Mutating a helical minibinder against an Acinetobacter Arc-like protein

Methionine is the distinctive residue of this site, recurring among leucines and aromatic rings along a largely helical surface. The target is an Arc-like DNA binding domain-containing protein from an unclassified Acinetobacter, possibly just one domain of it. The binder has 94 residues in three helices. Nothing here is measured: structures and binding effects are all computed predictions.

Target sequence: MSNQTDHTIVRLRVPPELKKQIEEAAEYNNRSQSAEMVARLEKSFDTSIDSDLVKDIKITMLQNQLSESMKMMDILHGYFNSMLHGKQDEYMETVFSKYPTLKEIYESNDDLSKKTD

Starting binder: DDDEIEKVIEPIEEFMEKKAKITSEVKKEAKKIDKDDDDSDVEDKVYEKLEKTFEDIKKSFEEIGERAAKIGDKKPWRRMPRLLLAFLFLLDNQ

Each design mutates the parent sequence, meaning the best binder so far, and is compared with it.

D39P leaves computed binding about level. This binder loop position has no steady target contact as either aspartate or proline, which probably explains why it tolerates the stiffer residue. The parent sequence stays.

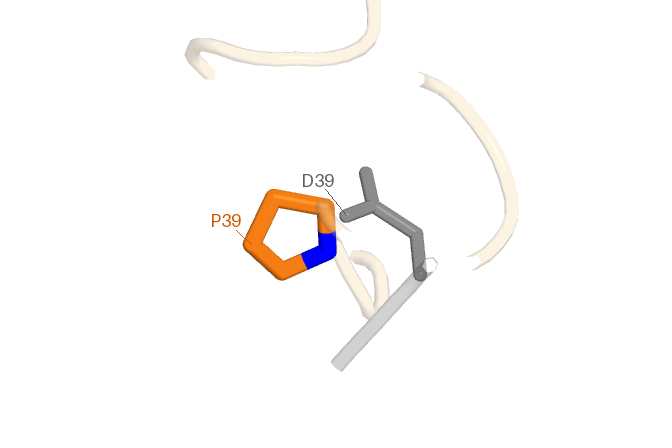
D39P, with no target residue close enough to draw; close-ups show the old side chain in gray, the new in orange and target residues in blue. Each close-up shows one of several predicted models, with close polar atoms joined by dashes; the text follows the consensus of the predictions, so the two can differ.

With F54K and R82K, computed binding goes up sharply. In the binder's second helix, F54 lies against target Q65; lysine keeps that contact, adds a hydrogen bond to it and reaches target L62. A carbon chain with a polar tip plausibly suits this mixed patch. In the third helix, K82 retains arginine's salt bridge to target D110 but gives up its hydrogen bonds to the backbone of target Y106 and E107. Elsewhere, binder K19 gains a salt bridge to target D74. Neither mutation can be credited alone, and both enter the parent sequence.

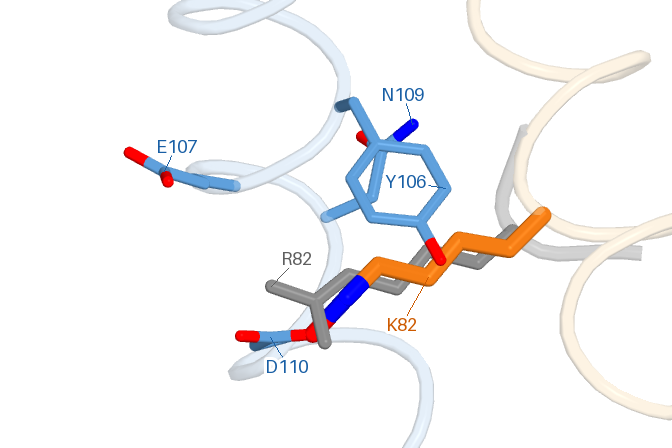
R82K beside target Y106, E107, N109 and D110.

F15L comes out ahead in the prediction. In the first helix, the phenylalanine touches target M70 and M73, while leucine touches only M73. Binder K19 and I57 now also meet M73, so the smaller side chain may let its neighbors settle around that methionine. F15L is carried forward.

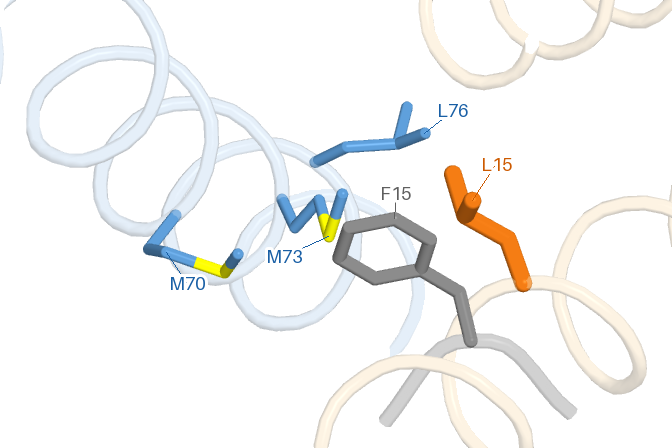
F15L with target M70, M73 and L76.

The pair L15N and R79M falls far behind in the prediction. Polar asparagine only grazes target M73, which leucine covers. In the third helix, R79 rests on target Y79 and M92 and forms a salt bridge with target D89; uncharged methionine trades all this for target Y106. The pose shifts, and either loss could be responsible. The pair is dropped.

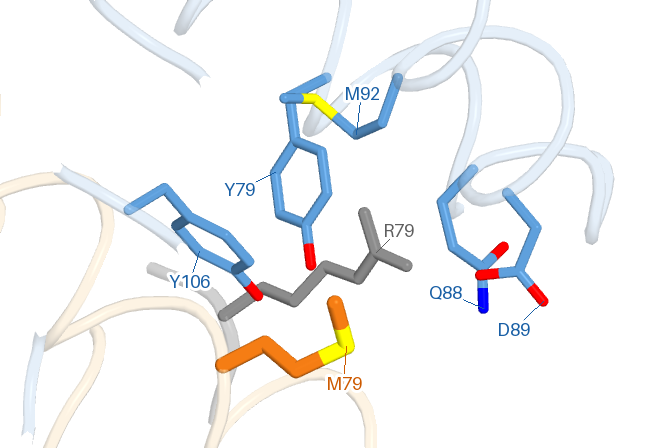
R79M among target Y79, Q88, D89, M92 and Y106.

Computed binding goes down steeply with V46A and A86I, and neither is kept. Alanine at binder position 46 loses only a faint contact with target I59. Isoleucine at 86 meets target I105 and Y106 just as alanine does, but binder F89 and L90 lose I105. The branched side chain may prop the third helix away, though its effect is not isolated.

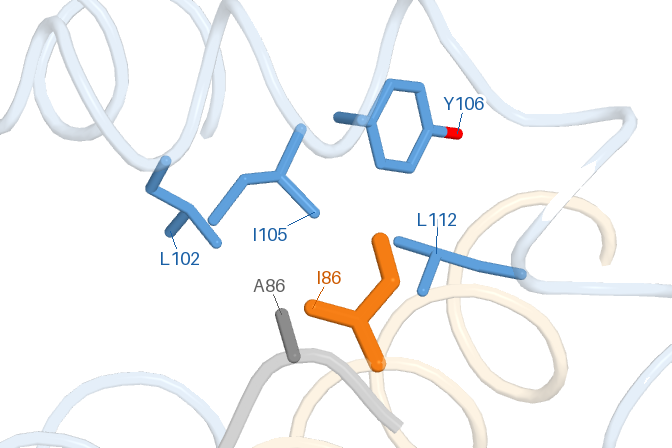
A86I near target L102, I105, Y106 and L112.

I57H with M80L comes out behind in the prediction. Histidine in the second helix keeps isoleucine's contacts with target S69 and M73 and adds a hydrogen bond to S69. Leucine in the third helix, like methionine, lies against target Y79 and F80. Binder L15 loses target M73, however, and the K19 salt bridge disappears. A polar ring may fit poorly beside that methionine, but either mutation could contribute. The parent sequence stands.

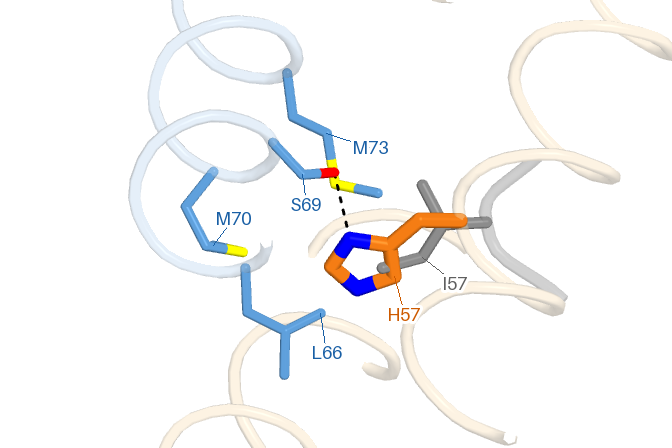
I57H facing target L66, S69, M70 and M73.

For A69D and F87M, computed binding goes down a long way. Binder position 69 has no steady target contact before or after. F87, in the third helix, sits among target M72, I75 and L102; methionine keeps these and adds target L76. A flexible chain may fill this hollow less well than a ring, or aspartate may disturb the binder's own helix. Both are discarded.

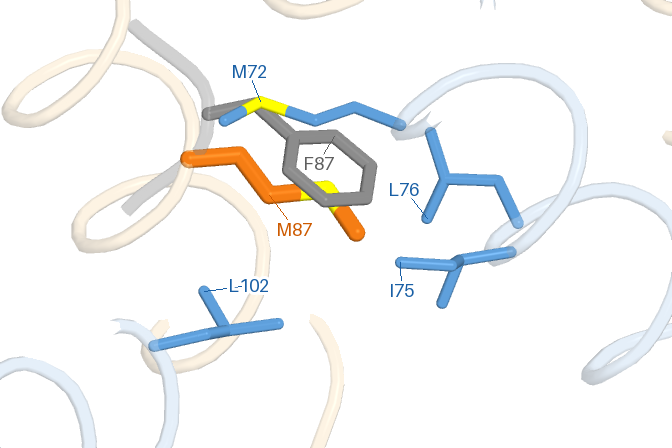
F87M amid target M72, I75, L76 and L102.

E43L lands well behind in the prediction and is set aside. Glutamate in the second helix touches target I59 and sits near the like charge of target D56. Leucine removes that apparent repulsion and adds contact with target K55, so local chemistry does not explain the result. Farther away, the first helix changes partners: binder D2 and I5 gain contacts around target F80, M83 and L84, while binder K19 loses target D74 and binder I22 loses target M70.

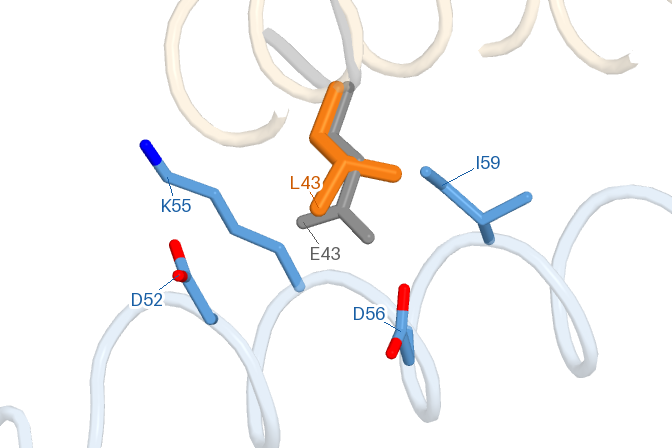
E43L with target D52, K55, D56 and I59.

K52N and L91I together leave computed binding essentially unchanged. Binder position 52 makes no steady target contact either way. Near the end of the third helix, isoleucine keeps leucine's packing against target S69 and M72, and meets target Q65 through a backbone hydrogen bond instead of packing. The similar side chains seem interchangeable here, and the parent sequence is retained.

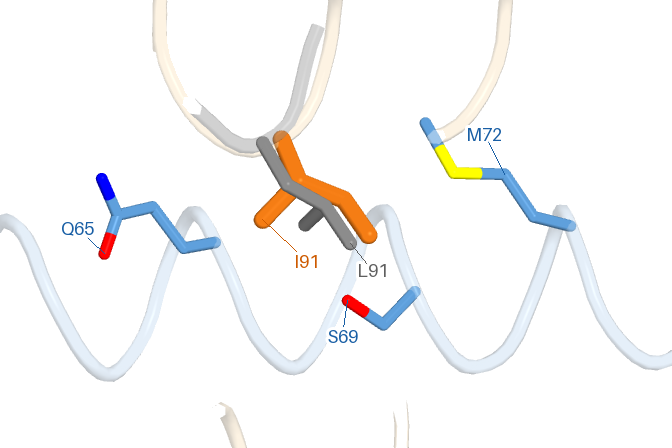
L91I beside target Q65, S69 and M72.

Y47I sends computed binding sharply down. The tyrosine in the second helix spans target K58, I59 and L62. Isoleucine picks up target K55 but loses L62, suggesting that a short branched chain cannot cover the same patch. Tyrosine stays.

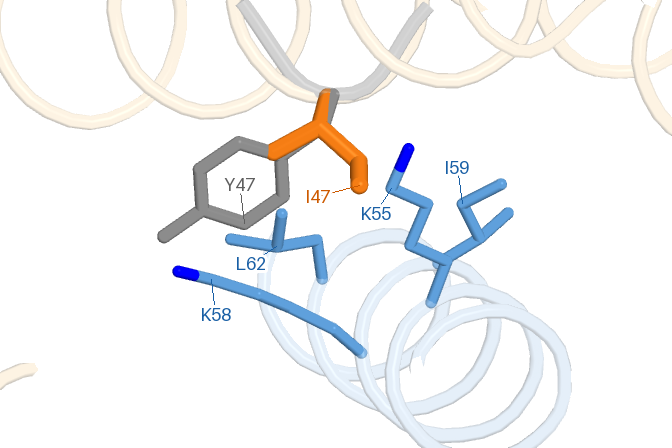
Y47I against target K55, K58, I59 and L62.

The charge reversals E6K and E10K come out far behind in the prediction and are not kept. Neither first-helix position steadily touches the target, before or after, so direct contacts offer no explanation. The first helix changes partners much as it does with E43L, and the altered charge may influence its placement.

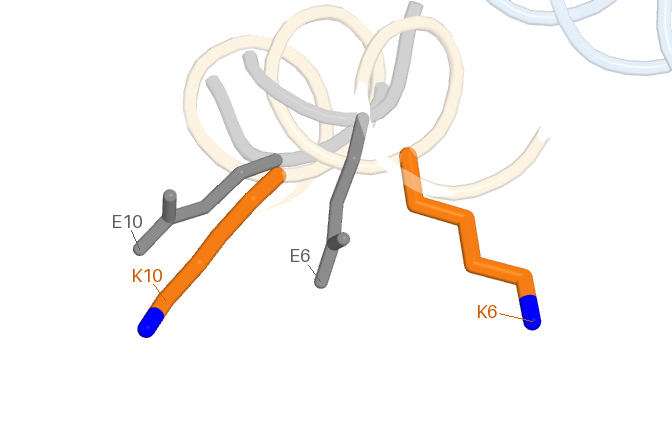
E6K and E10K, with the old binder laid onto the new pose and no target residue close enough to draw.

With Y47F, computed binding goes down heavily. Phenylalanine keeps target K58 and L62 but loses I59, and the distant K19 salt bridge is lost too. A ring alone is evidently insufficient. Since both replacements lose part of this patch, tyrosine's full length, hydroxyl included, may matter. Y47 remains.

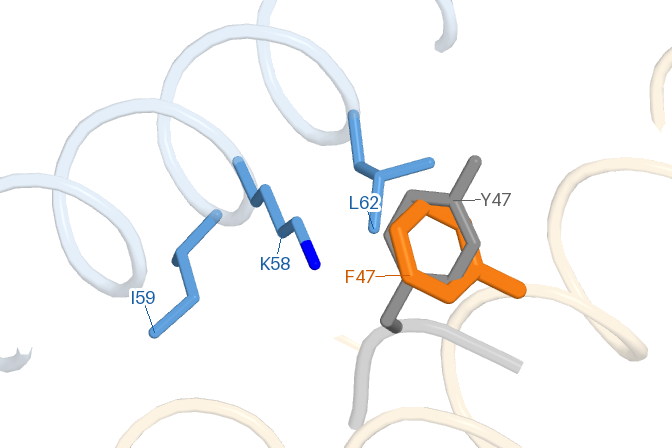
Y47F alongside target K58, I59 and L62.

T23Q plus A30Q comes out about even in the prediction. Both lengthen first-helix side chains that only brush the target. Q23 now rests on target M70, and Q30 forms a hydrogen bond to target Q63. These added contacts bring no net predicted gain, so the parent sequence is unchanged.

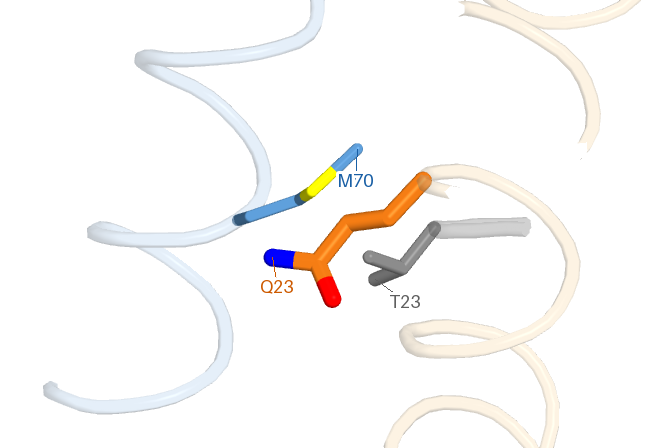
T23Q next to target M70.

A30Q alone finishes far behind in the prediction. The glutamine now merely skims target I59 and Q63, without the hydrogen bond, and the first helix again changes partners. T23Q therefore appears to offset A30Q in the pair, perhaps by holding the helix against target M70. Alanine is kept.

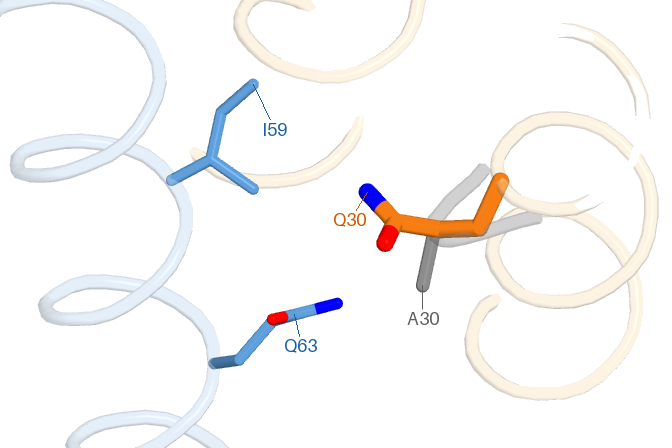
A30Q near target I59 and Q63, with the old binder laid onto the new pose.

Computed binding goes down with M80A. The binder's methionine lies against both target Y79 and F80, whereas alanine reaches only F80. Leaving the tyrosine less covered probably contributes, although the first helix also rearranges. Methionine stays.

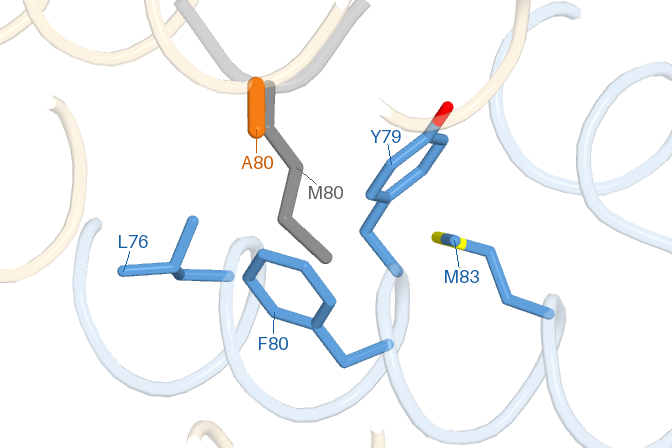
M80A with target L76, Y79, F80 and M83.

F87L comes out a long way behind in the prediction and is dropped. Leucine touches the same target M72, I75 and L102, while binder K54 loses target L62 and Q65. Taken with the design containing F87M, this suggests that the hollow favors a broad, rigid ring, and that keeping the same neighbors does not ensure the same fit.

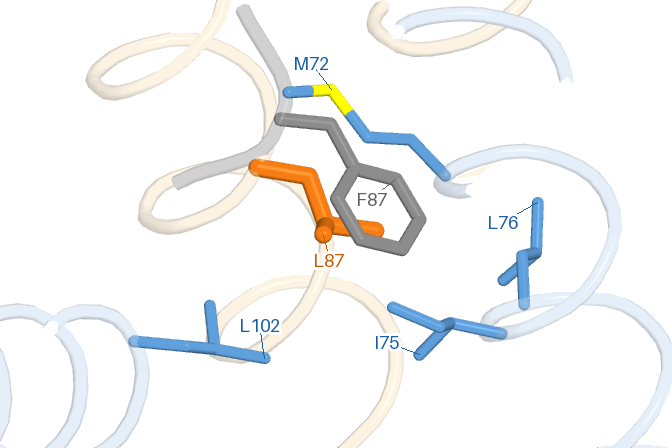
F87L among target M72, I75, L76 and L102.

The best design overall carries F15L, F54K and R82K. It comes out far ahead of the start in the prediction, with a confidently modelled interface.

Final binder: DDDEIEKVIEPIEELMEKKAKITSEVKKEAKKIDKDDDDSDVEDKVYEKLEKTKEDIKKSFEEIGERAAKIGDKKPWRRMPKLLLAFLFLLDNQ

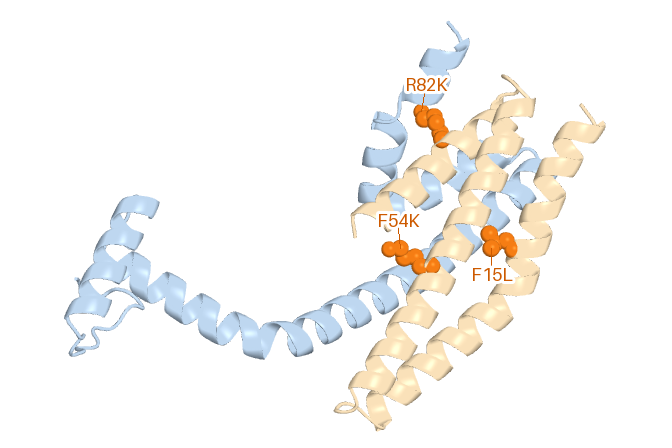
The whole final complex, with the target pale blue, the binder pale orange and side chains that differ from the start as orange spheres.

The predictions favor hydrophobic coverage of the target's helices, edged with polar contacts. The firmest preferences are binder Y47 across target K58, I59 and L62, binder F87 against target M72, I75 and L102, and leucine over phenylalanine at binder 15, beside target M73. Binder 80 favors a side chain long enough to reach both target Y79 and F80. With less certainty, because their mutations come in pairs, the predictions favor lysines at binder 54 and 82, isoleucine at 57, a small residue at 86, and arginine at 79 opposite target D89.

They disfavor shrinking binder Y47, M80 or F87, putting leucine at 43 or glutamine alone at 30, and reversing the charges at 6 and 10 together. Many designs that fall behind lose the salt bridge from binder K19 to target D74, so the favored binder appears to keep its first helix seated along target M70, M73 and D74.